Client: The target is a bacterial DUF2949 domain-containing protein: MKQEMNASHQEQLLDFLQEKLAISPKAIAMVLRLNEQNPGPLPMLLWQYGLISLEQLEQIFDWMAS

The starting binder is a nanobody: QVQLVESGGGLVQAGGSLRLSCAASGSISSDNVMGWYRQAPGKQRELVAVIDNDDNTMYADSVEGRSTISSDNAKNTVYLQLSSLKPEDTAVYYCNAIEYLRGNPFRVVRYWGQGTQVTVSS

Predicted complex (target, then binder):
Amino acid sequence: MKQEMNASHQEQLLDFLQEKLAISPKAIAMVLRLNEQNPGPLPMLLWQYGLISLEQLEQIFDWMAS
Amino acid sequence: QVQLVESGGGLVQAGGSLRLSCAASGSISSDNVMGWYRQAPGKQRELVAVIDNDDNTMYADSVEGRSTISSDNAKNTVYLQLSSLKPEDTAVYYCNAIEYLRGNPFRVVRYWGQGTQVTVSS
């Protein structure tokens, strides 16, 4: 069997958003498109578009700093 | 390396106002988020307000309508104006900066100041 590939930091963040924070795949896809067109802090984009709570914003920042 | 120094804390009567300042020294990228957190005795640290480099702001519900975060990029300084202060606003207020790592939009470095005490008496 093939060894599992090491997850990229992007894949790890997306897993955190879905698995730990229960952020919908639709919201994640929208933010990824926005970030491609207007690169910026991902958590601020999620908050700006009303897709996460303030508690979730802090959890994302903590995860990204780990 | 970035160092954050808070000032402006102190003792104030309920209903009063304070302006907290956070001066950043050192080299910080233009893609950053700065903010204020607070921790009251026996409680967990909580986010108060954040501002990004485009002046987009967010506030915790507990201070919305009673606080304003702003930045002065010429001085590398972020301010938190607190008004209509209540005894429950008593806490150590910490400045925080979040800097994106170059070449990785999914990782950040967090910097913390030493904190400034705000005490609101009735």

How does it sit?

Consultant: Numbering each chain sequentially, not by an antibody scheme, the binder's CDR1 and CDR2 gather around target Met44, while its framework meets Leu54 and Glu58. CDR3 spans the target from His9 to Pro41 and the C-terminal helix. All structures and effects on binding here come from a computer model's assessment of the interface, not from measurement.

Client: What does I98L/R110H do? In CDR3, Ile98 rests on target Phe61, and Arg110 touches Ala65 and forms salt bridges with Glu58 and Asp62.

Consultant: Predicted binding is reduced, and the model cannot place the binder reliably. Histidine is shorter and mostly uncharged, so it probably serves those acids poorly, though Leu98 may share the blame.

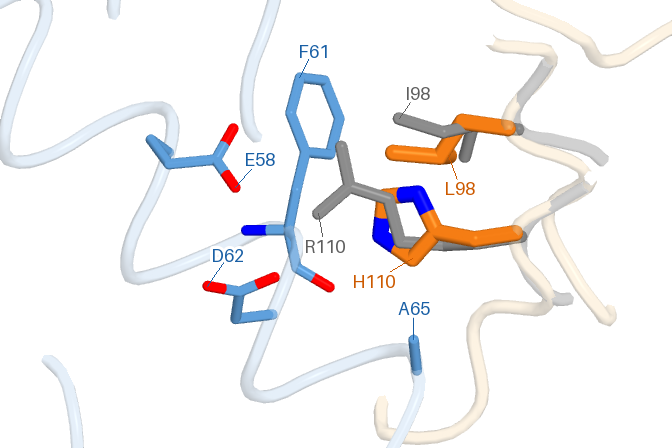
I98L/R110H overlaid on the earlier pose near target Glu58, Phe61 and Asp62, with old side chains gray, new ones orange and target residues blue. The close-ups each come from a single predicted structure, whose polar contacts are dashed; the description keeps to bonds found in a majority of the models.

Client: And Y100R? Tyr100, also in CDR3, lies against target Pro41 and Met64.

Consultant: That is a predicted loss, with no dependable binding geometry. Those neighbors are nonpolar, and likely suit a ring better than a flexible, charged side chain.

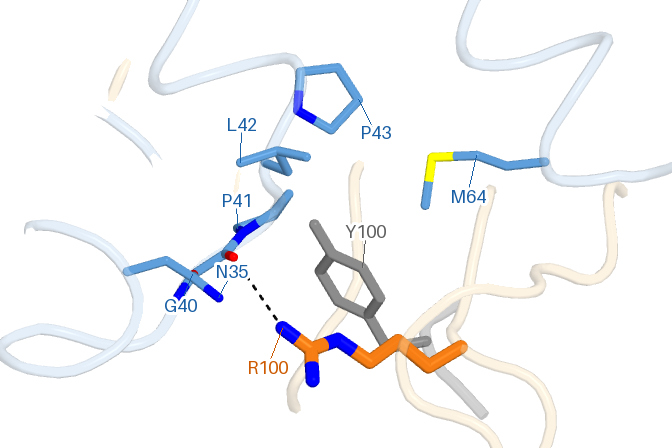
Y100R near target Pro41, Pro43 and Met64.

Client: In CDR2, Met58 touches target Met44, Trp47 and Leu57. What about M58L?

Consultant: It is computed to be unfavorable, and the pose becomes uncertain. Leucine is still hydrophobic, so its shorter, branched shape may be the problem.

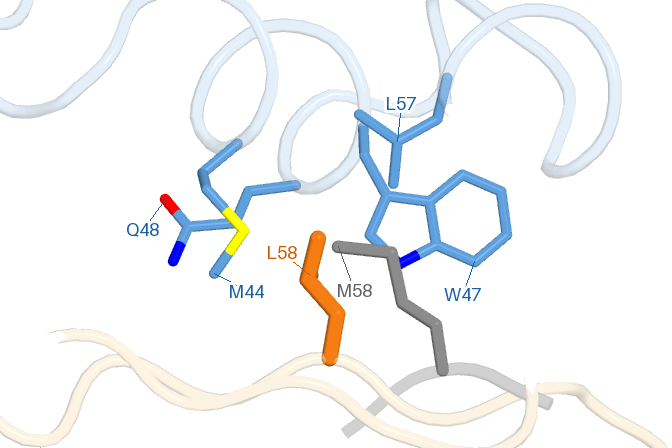
M58L near target Met44, Trp47 and Leu57.

Client: How does N104Y/F106Y/V108F fare? In CDR3, Asn104 grazes target His9 and Phe106 meets Gln10 and Leu13. Val108 touches Met64 and Ala65, with a backbone-to-backbone hydrogen bond to Met64.

Consultant: This design is expected to be a weaker binder and finds no convincing placement. All three substitutions add bulk, so crowding is plausible, but their effects cannot be separated.

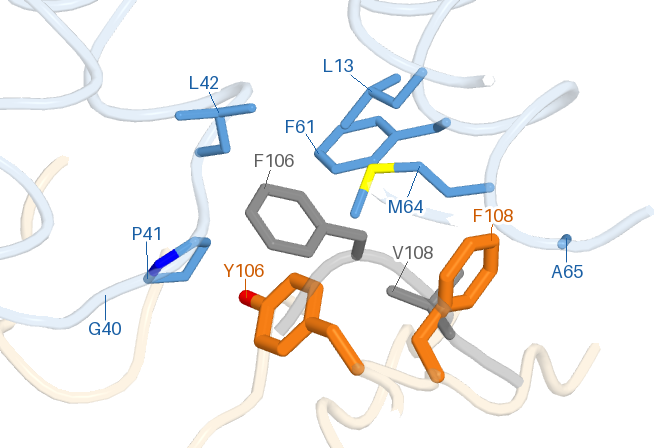
F106Y and V108F overlaid on the earlier pose near target Leu13, Met64 and Ala65.

Client: What of Y59L/F106L? Tyr59 in CDR2 only brushes target Leu54, and Phe106 lies against Gln10 and Leu13.

Consultant: Predicted binding is reduced, again without a trustworthy pose. Two rings give way to leucine at once, and there are no reliable contacts to show which matters.

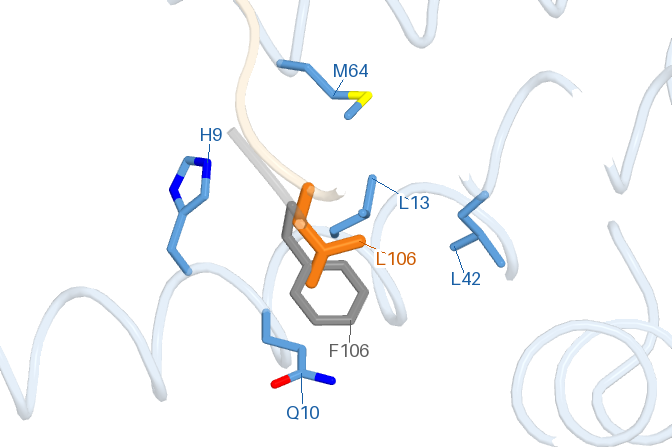
F106L near target Gln10, Leu13 and Leu42.

Client: Consider M58K/V108A. Met58 touches target Met44, Trp47 and Leu57, while Val108 sits by Met64 and Ala65.

Consultant: The pair gives a predicted gain and becomes the running best. Lys58 keeps the Trp47 contact, and Ala108 still touches Met64 and bonds to its backbone. Both Ala108 and binder Arg110 are now clear of Ala65. Lysine's unbranched chain may lie along the tryptophan as methionine's did, and alanine may fit more easily beside the helix, but neither can be credited alone.

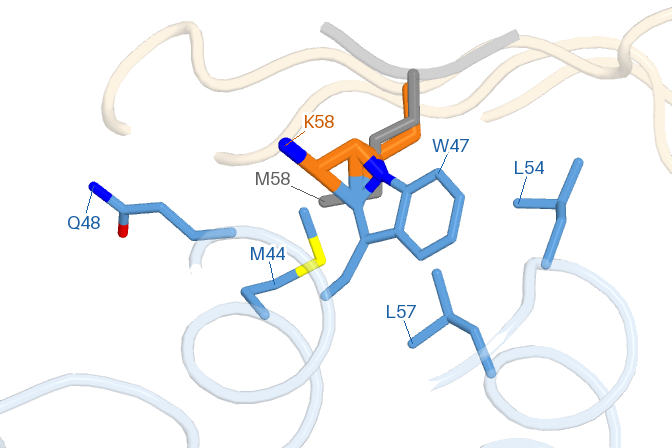
M58K near target Met44, Trp47 and Leu57.

Client: What happens with Y100F, where the tyrosine meets target Pro41 and Met64?

Consultant: Predicted binding is improved, and this design takes over as the running best. Phe100 keeps both contacts and adds Pro43. Only a hydroxyl is removed, which suggests, together with the arginine result, that this patch prefers a wholly nonpolar ring.

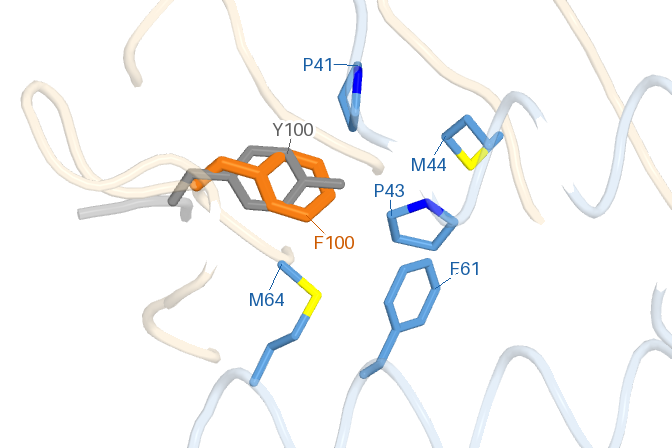
Y100F near target Pro41, Pro43 and Met64.

Client: And T57H/Y59V/I98V? In CDR2, Thr57 skims target Trp47, and Tyr59 skims Trp47 and Leu54. Ile98 rests on Phe61.

Consultant: Predicted binding is essentially unchanged, so the running best stays. His57 and Val59 remain marginal, and Val98 still reaches Phe61, which may explain the tolerance. Elsewhere, binder Arg110 regains Ala65, while Arg107 loses a hydrogen bond to target Trp63.

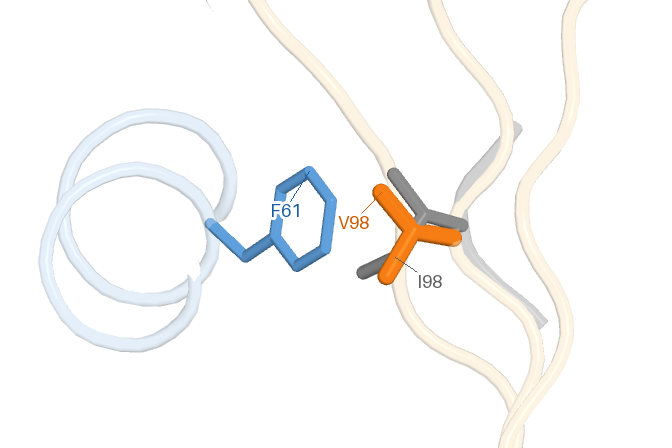
I98V beside target Phe61.

Client: Arg107 in CDR3 leans on target His9 and hydrogen-bonds to the backbone of Trp63 and Ser66. What does R107T do?

Consultant: It brings a predicted loss. Thr107 only grazes His9 and Met64, apparently too short for those bonds. Binder Gly103 and Asn104 also lose hydrogen bonds to target Asn6 and His9, and new contacts from binder Asp52 and Phe106 seem not to compensate.

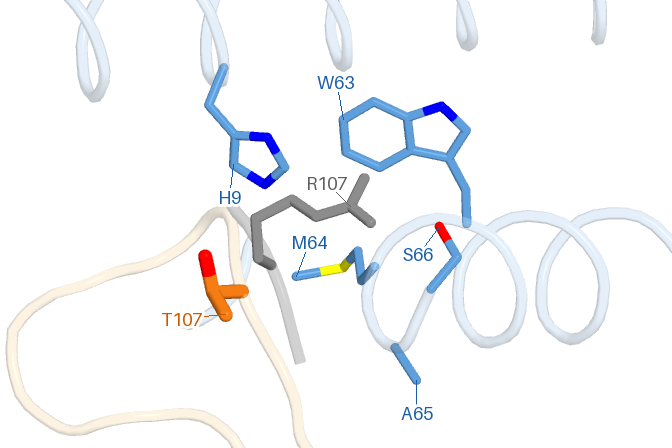
R107T near target His9, Trp63 and Ser66.

Client: What about R110V, at the arginine that pairs with target Glu58 and Asp62?

Consultant: The predicted loss is large, and no credible pose remains. Valine has neither charge nor reach, so this lone substitution suggests that pairing with the acidic patch is central to the interface.

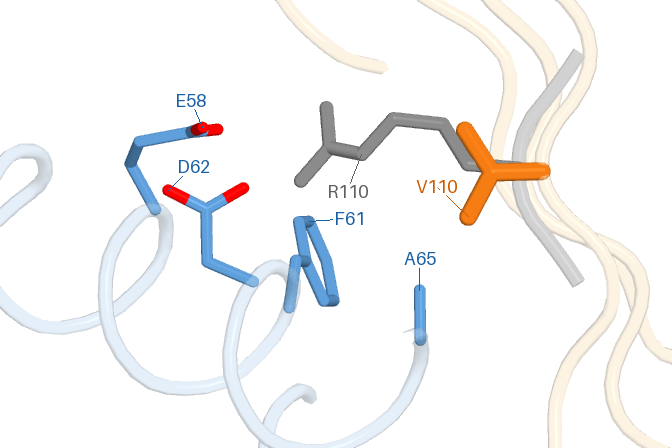
R110V overlaid on the earlier pose near target Glu58 and Asp62.

Client: And I98A, at the isoleucine against target Phe61?

Consultant: That is computed to be unfavorable. Ala98 still touches Phe61, but a methyl group probably covers the ring less well than isoleucine or valine. Binder Asn104 also loses target Asn6, and Arg107 its bond to Trp63, although Arg110 picks up Ala65.

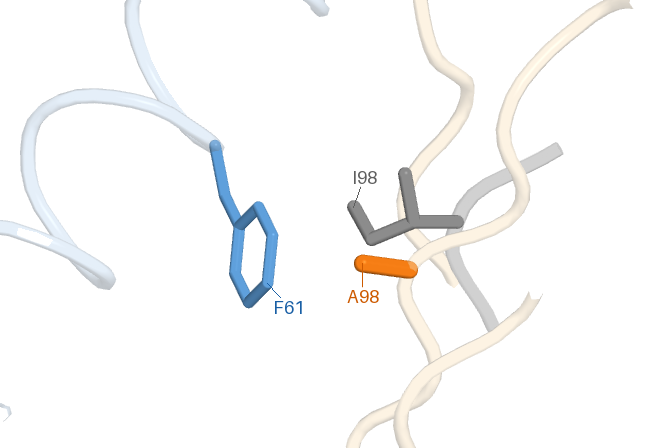
I98A beside target Phe61.

Client: Phe106 now contacts target His9, Gln10 and Leu13. How does F106Q fare?

Consultant: It is expected to be a stronger binder and is the new running best. Gln106 retains Gln10 and Leu13, adds Pro41 and Leu42, and hydrogen-bonds to the backbone of Gly40 and Leu42, while its own backbone bonds to His9. Binder Pro105 settles against Gly40 and Pro41, and Asp52 against Trp47.

An amide can satisfy exposed loop backbone as a phenyl ring cannot. That seems to outweigh the hydrogen bonds lost from binder Asn104 to His9 and from Arg107 to Trp63 and Ser66.

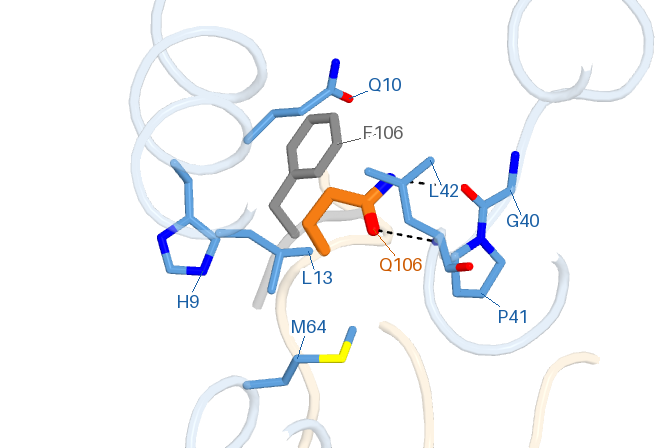
F106Q near target His9, Gln10, Leu13, Gly40 and Leu42.

Client: What of D52S/D55G/R110K? In CDR2, Asp52 touches target Trp47 and Asp55 has no lasting contact. Arg110 bridges to Glu58 and Asp62.

Consultant: Together they yield a predicted gain, and the running best takes all three. Ser52 stays on Trp47 and Gly55 remains free. Lys110 keeps the Asp62 salt bridge, gives up Glu58 and touches Ala65. Binder Leu47 now meets Glu58, while Lys58 reaches target Ser53 and bonds to the backbone of Ile52. Shedding two negative charges may help against an acidic target, but no substitution is isolated.

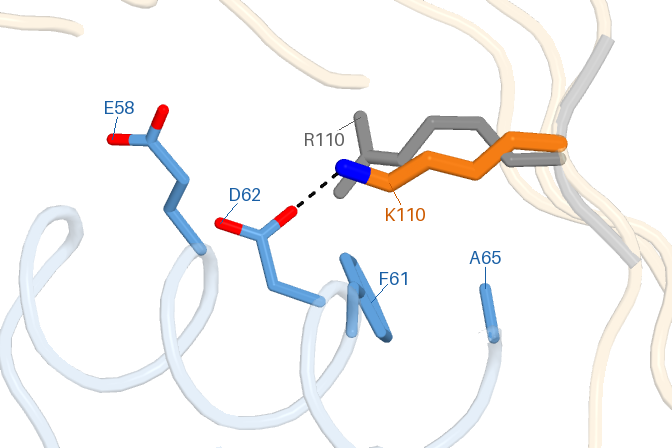
R110K near target Glu58, Asp62 and Ala65.

Client: And N53S/V109T? Neither Asn53 in CDR2 nor Val109 in CDR3 holds a persistent contact with the target.

Consultant: Predicted binding is about the same, and neither is kept. The new residues also stay clear of the target, which probably explains it.

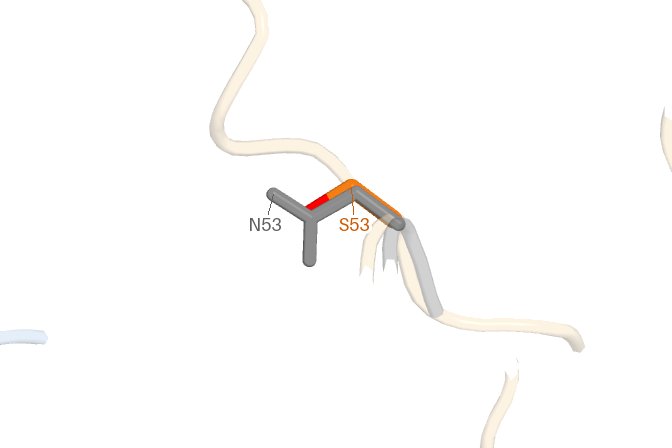
N53S, with no target residue close enough to draw.

Client: Ala108 touches target Met64 and shares a backbone hydrogen bond with it. What does A108E do?

Consultant: Predicted binding is sharply reduced, and the binder has no reliable placement. With the backbones this close, glutamate may lack room, and its charge could be repelled by nearby target Asp62.

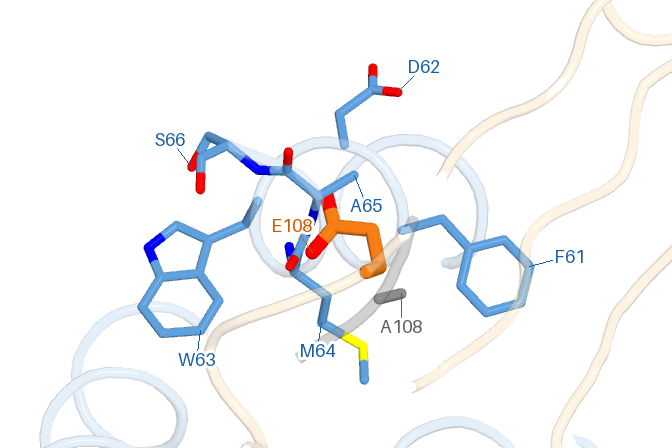
A108E overlaid on the earlier pose near target Asp62, Met64 and Ala65.

Client: What about V33Y/A108F? Val33 in CDR1 nestles among target Met44, Trp47 and Phe61, and Ala108 sits against Met64.

Consultant: This design is expected to be a much weaker binder, with its pose in doubt. Either ring could overfill a snug site. Phe108 has now featured in two predicted losses, though never alone.

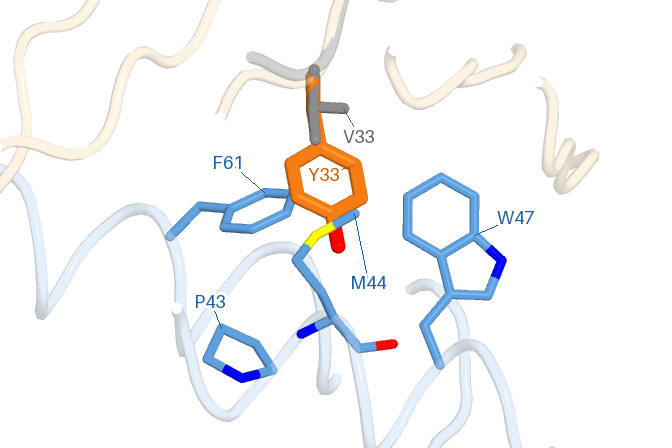
V33Y overlaid on the earlier pose near target Met44, Trp47 and Phe61.

Client: How does I51V/G103L/P105I fare? Ile51 in CDR2 brushes target Trp47. In CDR3, Gly103 brushes Asn6, and Pro105 lies on Gly40 and Pro41.

Consultant: There is no clear predicted change, so the running best stands. Val51 still brushes Trp47, Leu103 makes no stable contact, and Ile105 shifts to Pro39 and Gly40, perhaps an even trade of nonpolar contacts.

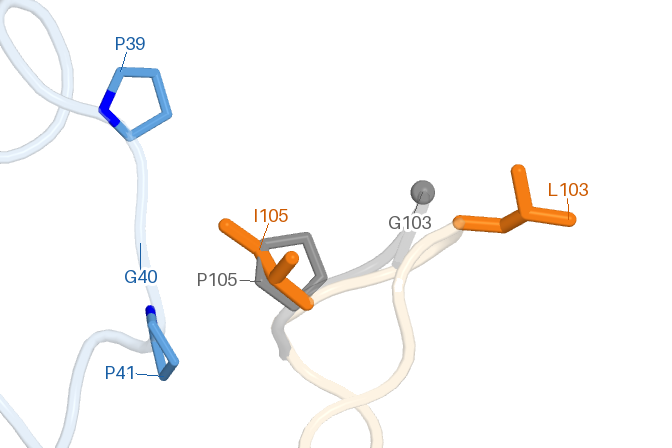
G103L and P105I near target Pro39, Gly40 and Pro41.

Client: And R107S, now that Arg107 only leans on target His9?

Consultant: Predicted binding is little changed, and the substitution is not carried forward. Ser107 hydrogen-bonds to His9. Threonine was tried when the arginine still bonded to Trp63 and Ser66, so there is probably less to lose now.

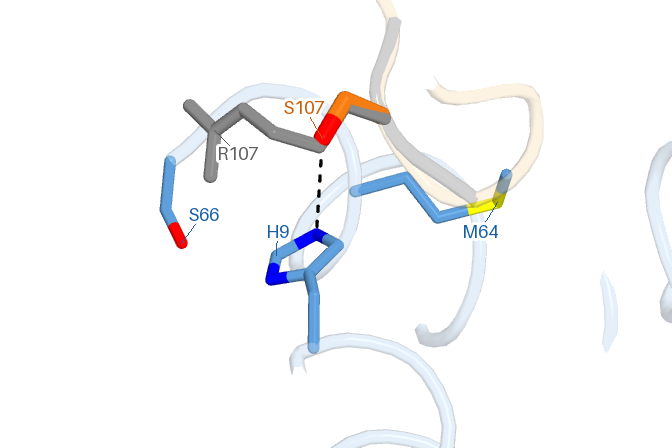
R107S near target His9, Met64 and Ser66.

Client: What does I51V do alone, given Ile51's glancing contact with target Trp47?

Consultant: It is computed to be neutral, leaving the running best in place. Val51 makes the same faint contact, so the missing carbon seems to matter little.

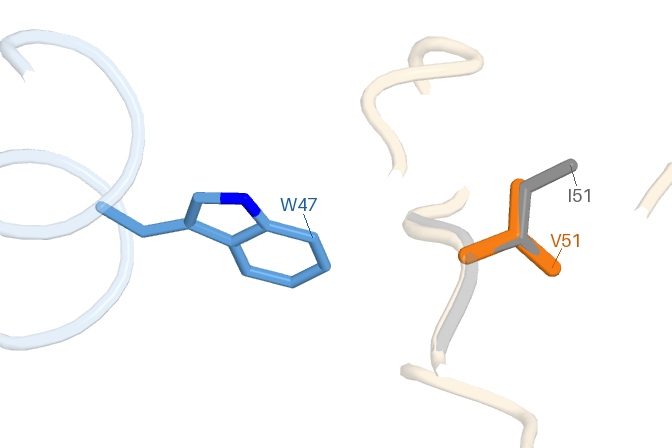
I51V beside target Trp47.

Client: Which design is best overall?

Consultant: The one carrying D52S/D55G/M58K/Y100F/F106Q/V108A/R110K. Its modelled interface is confident, and it is expected to be a far stronger binder than the start: QVQLVESGGGLVQAGGSLRLSCAASGSISSDNVMGWYRQAPGKQRELVAVISNDGNTKYADSVEGRSTISSDNAKNTVYLQLSSLKPEDTAVYYCNAIEFLRGNPQRAVKYWGQGTQVTVSS

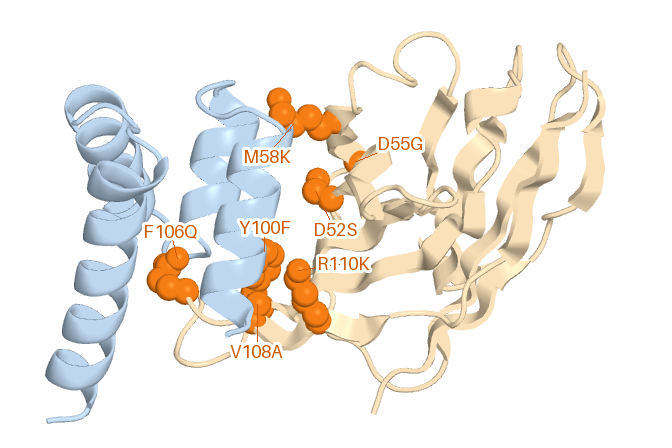
The whole final complex, with the target pale blue, the binder pale orange and side chains that differ from the start as orange spheres.

Client: What does this target want from a binder?

Consultant: The predictions favor nonpolar cover for its hydrophobic face: phenylalanine at binder position 100 against Pro41, Met44, Phe61 and Met64, isoleucine or perhaps valine at 98 on Phe61, and the original valine at 33. A long, unbranched side chain at 58 appears to suit target Trp47.

Around that face, they favor glutamine at binder position 106 to bond with the backbone of target Gly40 and Leu42, a small residue at 108 where the backbone pairs with Met64, and lysine or arginine at 110 facing Asp62. Binder positions 51, 53 and 109 appear to tolerate conservative substitutions.

They argue against an uncharged residue at 110, arginine at 100, glutamate at 108, alanine at 98 and leucine at 58. Threonine at 107 is disfavored while the arginine there holds its bonds to the target backbone. Large rings at 33 or 108 are suspect too, though that evidence comes only from combined substitutions.